# Shaping a helical minibinder against profilin

An arginine projecting from a strand, flanked by leucine side chains, gave this site on profilin its mix of charge and grease. The target was a Percomorphaceae version of this actin-binding protein, and the binder was a 72-residue minibinder that faced it with two helices and an N-terminal loop.

Target sequence: MSWQSYIDNLVKTGDIDEAAIVGYQCNAEGIWAATEGYKNITVDEIKRLAGTRTDFGASGPCVGGMKCRMLRDNLDDEGLHSMQLKTVADGSGNAYMVCIGKTCKSFVIAKGKKDAQGGNVNQAVCSIVEYLRKNNS

Starting binder: QNFPSDAFQTEYMLLLLRNLIRGLRRARRRGVSADAGMVREDRKYVRWLLNQLRRMGPNSPAYREALRMVNQ

This is the structural model for those sequences.
């Protein structure tokens, strides 16, 4: 299955506005596949997600240029491998759920549509992460 | 076709639920307000997980375990 096929499967759920798969290995950070709106994810954004993340409670990360508040960080927790965030409200007052899952080599990132339930976004991401980790990817 | 099995989804949801409940109890012990945005989002997620587990099997061992976690 190609990396783009995983993006397409996320979008097909009907709950996902933007999605990306990015490599996080040091000196090899980059986008492997993304929806149009997430093609602007930067290496610096990836590096911050891959680092220690100890300041995320006070100053959350940006994903594709959108500032987020961290809700929970289980990225390095065995069996969970995920982090849940919420974007800072935009000019219209909308905030979006974001889930970041960690595979052996990548982050799988999804931003939910307006009013999407965070659980649906998280389940979609984590199903792909489990599949990829089961295959040592 | 390539999605995890129902058994895996159930075990993942129980692990996440246990993690959420432990976090909520820690927040309460530290005096974090029940109205704090992060606490409210975690409580919404607990409810979502309970609903999913109930839909998958209201008489299942997994749903019974979830109810035990919440009621402890």
């Amino acid at each position: 299955m190609s990396w783009q096929s995983y993006i397409d499967n996320l979008v097909k759920t009907g709950d996902i506005d933007e999605a990306a798969i990015v490599g996080y290995q040091c000196n090899a950070e980059g986008i492997w596949a993304a929806t149009e709106g997430y093609k602007n994810i930067t290496v610096d954004e990836i590096k911050r997600l891959a680092g220690t993340r100890t300041d995320f409670g006070a100053s959350g990360p940006c994903v594709g240029g959108m500032k987020c508040r961290m809700l929970r960080d289980n990225l390095d927790d065995e069996g969970l491998h995920s982090m849940q965030l919420k974007t800072v409200a935009d000019g219209s007052g909308n905030a979006y759920m974001v889930c970041i899952g960690k595979t052996c080599k990548s982050f799988v990132i999804a931003k939910g549509k307006k009013d999407a339930q965070g659980g649906n976004v998280n389940q979609a991401v984590c199903s792909i992460v489990e599949y990829l980790r089961k295959n040592n990817s | 076709q390539n999605f995890p099995s129902d058994a895996f989804q159930t075990e993942y949801m129980l692990l996440l639920l246990r993690n959420l409940i432990r976090g909520l109890r820690r927040a309460r012990r530290r005096g974090v307000s029940a109205d704090a945005g992060m606490v409210r989002e975690d409580r919404k997620y607990v409810r979502w997980l309970l609903n999913q587990l109930r839909r998958m099997g209201p008489n299942s061992p997994a749903y019974r375990e979830a109810l035990r976690m919440v009621n402890q």

Every structure here was predicted, and every effect came from comparing computed interfaces, with nothing measured.

## Helix 2 along the target's strands

The first variant put leucine in place of Glu41 on the binder's helix 2, and it ranked lower than the starting design. The glutamate had rested against target Leu71 and formed a salt bridge with target Lys86. Leucine offered a hydrophobic surface but no charge, and the variant could not be placed reliably, which suggested that the ion pair mattered.

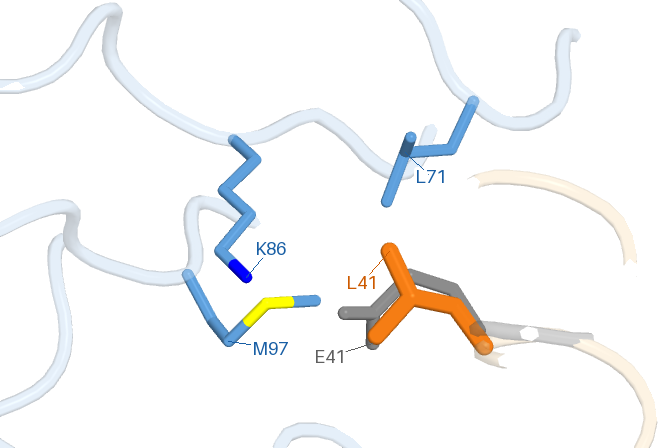
Leucine (orange) in place of binder Glu41 (gray), with target Leu71, Lys86 and Met97 in blue. Throughout, dashed lines are the polar contacts of just the one model drawn; a bond that most other predictions lack is treated as absent in the text.

Aspartate in place of Glu41 ranked far lower than the starting design. It kept the negative charge, yet the binding mode was again uncertain. Aspartate is one methylene shorter, so it may have lacked the reach to meet target Lys86 while also covering Leu71.

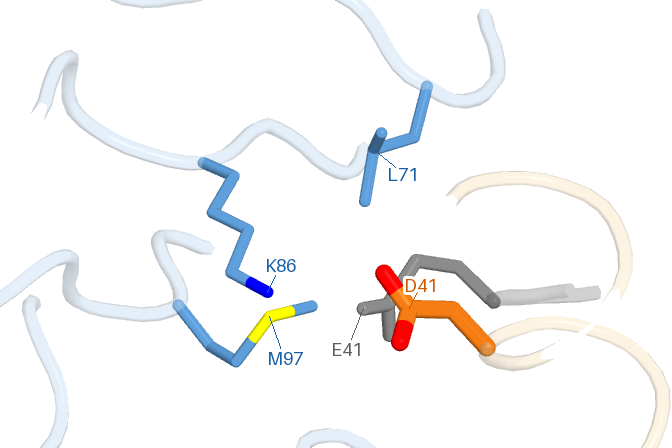
Aspartate in place of binder Glu41, near target Leu71, Lys86 and Met97.

## The N-terminal loop and the aromatic contacts

Alanine in place of Pro4, in the binder's loop, was predicted to boost binding greatly, and this became the best design so far. Both side chains touched target Ser127 and Glu130, but their neighbours changed. Binder Phe3 gained contacts with target Met1, Tyr6 and Asn9, while binder Asn2 left target Tyr131. Hydrogen bonds from binder Tyr12 to the target's Leu80 backbone and from binder Trp48 to target Asn120 also disappeared. Removing proline's rigid ring probably let the loop seat Phe3 well enough to outweigh those losses.

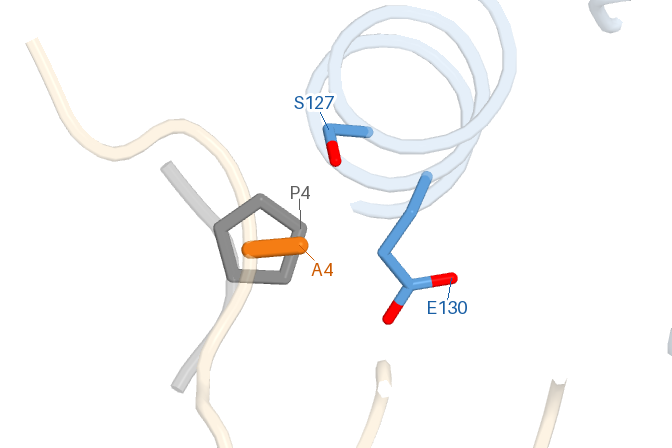
Alanine in place of binder Pro4, beside target Ser127 and Glu130.

With Ala4 carried forward, lysine in place of Phe8 together with histidine in place of Trp48 ranked far worse. On helix 1, Phe8 had leaned on target Glu130. On helix 2, Trp48 had covered target Gln117, Gly119, Asn120 and Gln123, hydrogen bonding to Gln117. No dependable complex emerged, perhaps because so much aromatic surface was removed, but neither mutation could be blamed alone.

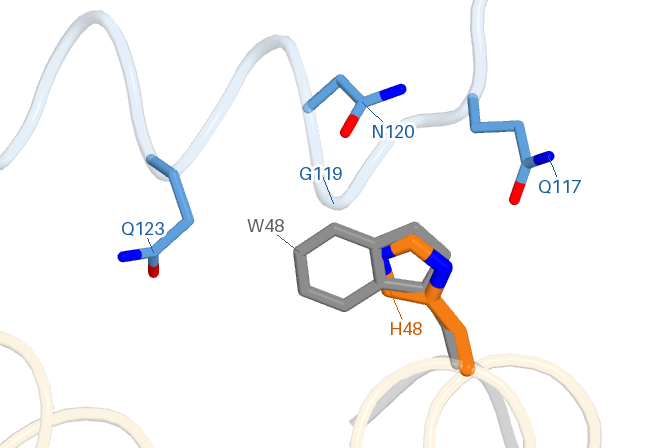
Histidine in place of binder Trp48, overlaid on the earlier pose with target Gln117, Gly119, Asn120 and Gln123.

Tyrosine in place of Trp48 left the ranking essentially unchanged, and tryptophan stayed. The tyrosine still lay against target Gln117, Gly119 and Asn120, trading the Gln117 hydrogen bond for bonds to the Gly119 and Asn120 backbone and the Asn120 side chain. It lost target Gln123, and binder Glu41 slipped off target Leu71. The gains and losses apparently balanced.

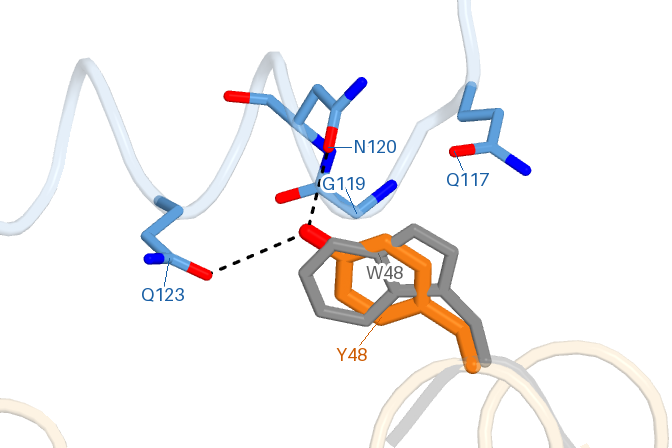
Tyrosine in place of binder Trp48, with target Gln117, Gly119, Asn120 and Gln123.

## Around the target's basic patch

On helix 1, tryptophan in place of Leu20 was predicted to destabilize the complex severely. The leucine had sat against target Arg72, which also formed a salt bridge with binder Asp42. A bulky indole may have crowded that arrangement, although the variant's placement was too uncertain to show it.

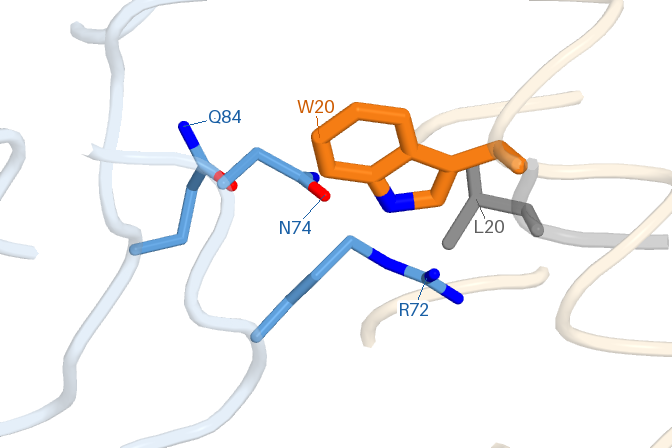
Tryptophan in place of binder Leu20, near target Arg72, Asn74 and Gln84.

Arginine in place of Glu41, combined with histidine in place of Tyr45, ranked far below the best design so far. Binder Tyr45 had touched target Arg72, Gly119 and Asn122, with a hydrogen bond to the last. The variant had no trustworthy docking geometry. Setting a positive charge opposite target Lys86 was a plausible cause, though this pair could not separate the two effects.

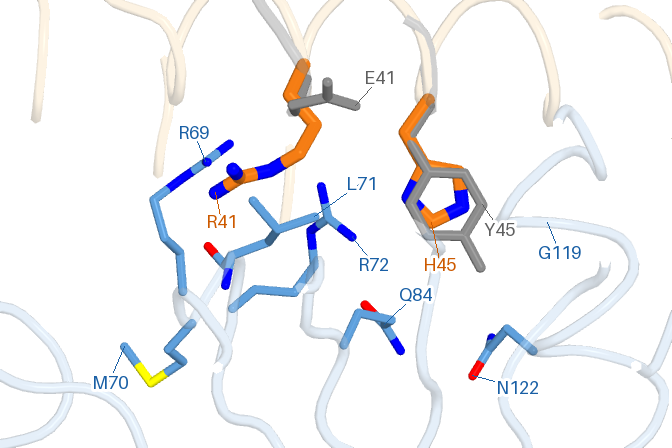
Histidine in place of binder Tyr45 and arginine in place of Glu41, overlaid on the earlier pose with target residues including Arg69, Leu71, Arg72 and Asn122.

Glutamate in place of Gly37 ranked higher and was carried forward. The glycine, on helix 2, had made no lasting contact, whereas glutamate formed salt bridges with target Arg69 and Lys86 and lay across Leu71. Binder Trp48 regained its hydrogen bond to target Asn120, while binder Tyr12 and Met13 lost target Gln123 and binder Met38 loosened from Leu71. The benefit likely came from offering this basic patch another acid, one helical turn from Glu41.

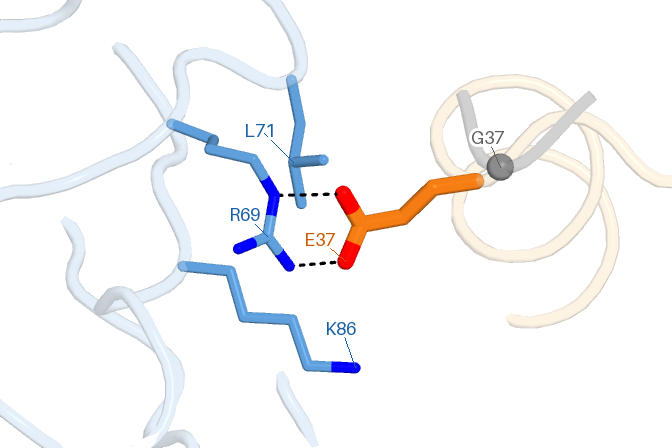
Glutamate in place of binder Gly37, with target Arg69, Leu71 and Lys86.

## Helix 1 and the binder's N-terminus

Serine in place of Phe8 ranked about level with the best design so far and was not kept. A hydrogen bond to target Glu130 replaced the ring's packing against that residue. Binder Ala4 lost touch with target Ser127, and binder Tyr12 lost its hydrogen bond to target Ser82. Position 8 seemed able to meet the glutamate with either a ring or a hydroxyl.

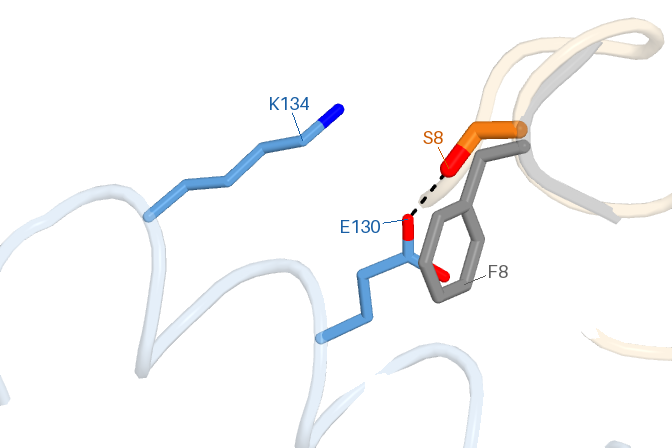
Serine in place of binder Phe8, beside target Glu130 and Lys134.

Lysine in place of Phe3 plus glutamine in place of Tyr12 was predicted to diminish binding. Phe3 had nestled among target Met1, Tyr6, Asn9, Ser127, Ile128 and Tyr131, where lysine found no steady partner. Tyr12 had covered target Gly79, Leu80 and Cys126 and hydrogen bonded to Ser82; glutamine only bonded to the Gly79 backbone. Packing of binder Ala4 on target Ser127 and binder Trp48 on target Asn120 also went. The loss of either ring, or both, could have accounted for the drop.

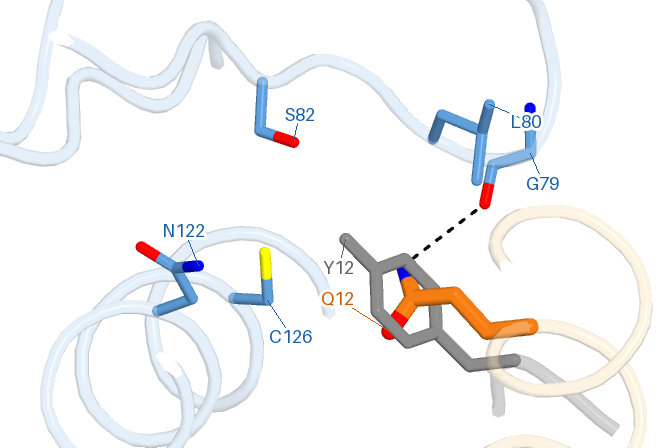
Glutamine in place of binder Tyr12, with target Gly79, Leu80, Ser82, Asn122 and Cys126.

Serine in place of Gln1 made no appreciable difference to the ranking and was set aside. The glutamine had only grazed target Met1 and Asn9, and serine held no persistent contact, although binder Met13 picked up target Gln123. The tip of the loop appeared to contribute little.

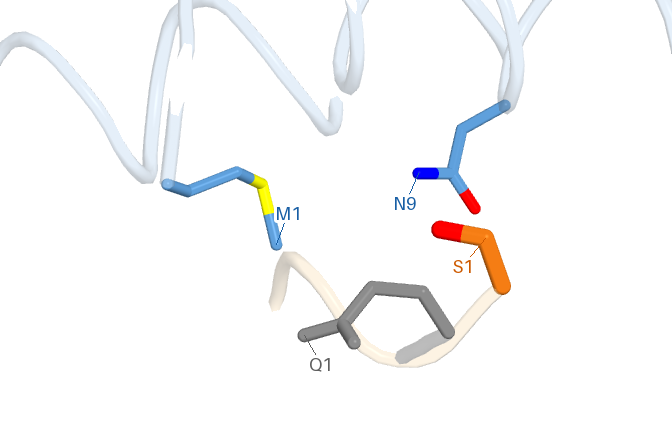
Serine in place of binder Gln1, near target Met1 and Asn9.

## Both helices beside target Leu71 and Arg72

With glycine in place of Glu41, the design ranked far worse. Glycine left nothing to pair with target Lys86 or cover Leu71, and it may also have loosened helix 2. No reliable arrangement was predicted. Taken with leucine and aspartate, this pointed to a need for both the charge and the length of glutamate, even with binder Glu37 nearby.

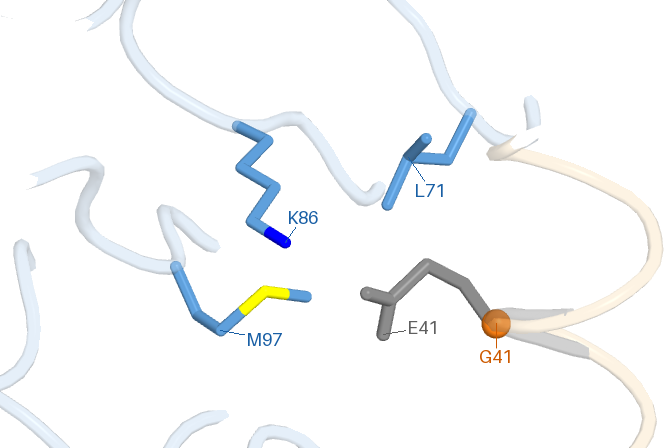
Glycine in place of binder Glu41, overlaid on the earlier pose with target Leu71, Lys86 and Met97.

Arginine in place of Gly23 together with valine in place of Met38 was predicted to stabilize the complex, and both joined the best design so far. Where glycine had lacked a stable contact, Arg23 reached from helix 1 to hydrogen bond with the target's Leu71 backbone and lie along Arg72, despite their like charges. On helix 2, Val38 pressed against Leu71, which methionine had by then only brushed. The added contacts presumably outweighed any repulsion, but neither mutation was tested alone.

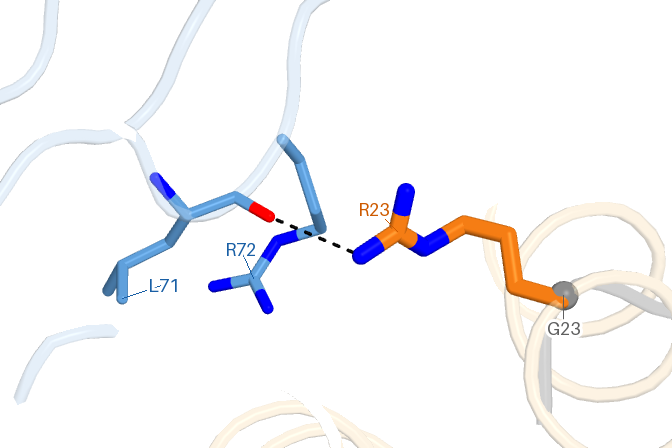
Arginine in place of binder Gly23, with target Leu71 and Arg72.

A variant with isoleucine in place of both Tyr12 and Asp42 ranked far lower. It gave up the tyrosine's hydrogen bond to target Ser82, the ring that covered Gly79, Leu80 and Cys126, and the aspartate's salt bridge to target Arg72. Isoleucine could supply neither polar interaction, which may explain why the binder had no well-defined placement. Each mutation's share remained unknown.

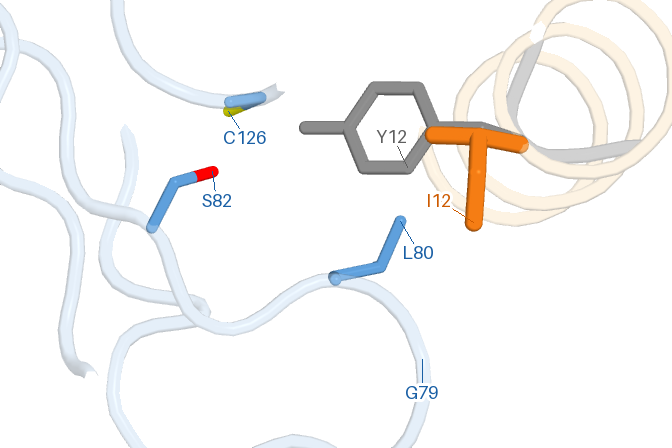
Isoleucine in place of binder Tyr12, overlaid on the earlier pose with target Gly79, Leu80, Ser82 and Cys126.

## Helix 2 against the target's C-terminal helix

Histidine in place of Tyr45, this time alone, ranked about the same, so tyrosine was retained. Histidine stayed against target Gly119 and Asn122 and hydrogen bonded to Arg72 instead of Asn122. Binder Tyr12 left target Gly79 and bonded to Asn122, and the backbone of binder Gln1 bonded to target Asn9. This tolerance suggested that arginine at position 41 had driven the earlier pair's fall, although the surrounding design had since changed.

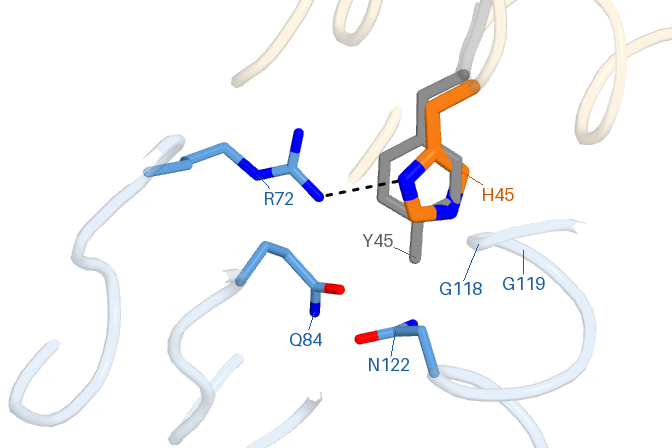
Histidine in place of binder Tyr45, with target Arg72, Gln84, Gly118, Gly119 and Asn122.

Serine in place of Trp48 was predicted to diminish binding. The indole had spanned target Gln117, Gly119, Asn120 and Gln123, hydrogen bonding to Gln117 and Asn120. Serine maintained none of this, and binder Tyr12 also lost target Gly79. Since tyrosine had been tolerated here, the position probably needed a large ring to reach the target.

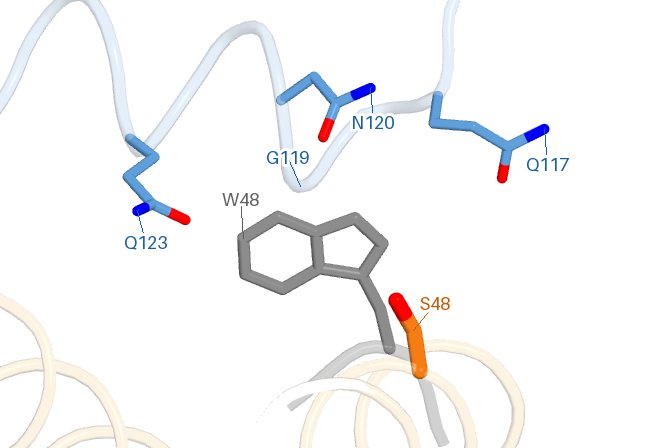
Serine in place of binder Trp48, with target Gln117, Gly119, Asn120 and Gln123.

## The interface as a whole

The best design overall carried alanine in place of Pro4, arginine in place of Gly23, glutamate in place of Gly37 and valine in place of Met38. It ranked far higher than the start, and its interface was predicted with confidence.

Final binder: QNFASDAFQTEYMLLLLRNLIRRLRRARRRGVSADAEVVREDRKYVRWLLNQLRRMGPNSPAYREALRMVNQ

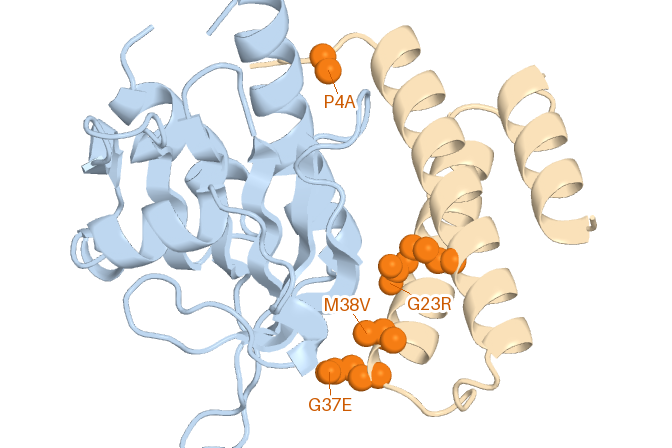
The final complex, with profilin pale blue, the binder pale orange and side chains that differ from the start as orange spheres.

The predictions favored a binder that met profilin's basic strands with acids: glutamates at binder positions 37 and 41 for the patch formed by target Arg69 and Lys86, with Asp42 retained opposite target Arg72. Around these they favored leucine at position 20 and, as a pair, Arg23 and Val38. In the binder's loop, alanine at position 4 appeared to help Phe3 settle against the target's terminal helices, while binder Tyr12, Leu15 and Leu16 covered target Leu80. The evidence for binder Phe3, Tyr12 and Asp42 came only from contacts and paired mutations.

Binder position 48 did best with a large ring capable of hydrogen bonding, either tryptophan or tyrosine. Position 45 accepted tyrosine or histidine, and positions 1 and 8 tolerated serine. The changes to avoid, by these predictions, were shortening, neutralizing or probably reversing the charge of Glu41, putting a bulky ring at position 20, shrinking position 48 to a small side chain, and removing Tyr12 along with Phe3 or Asp42.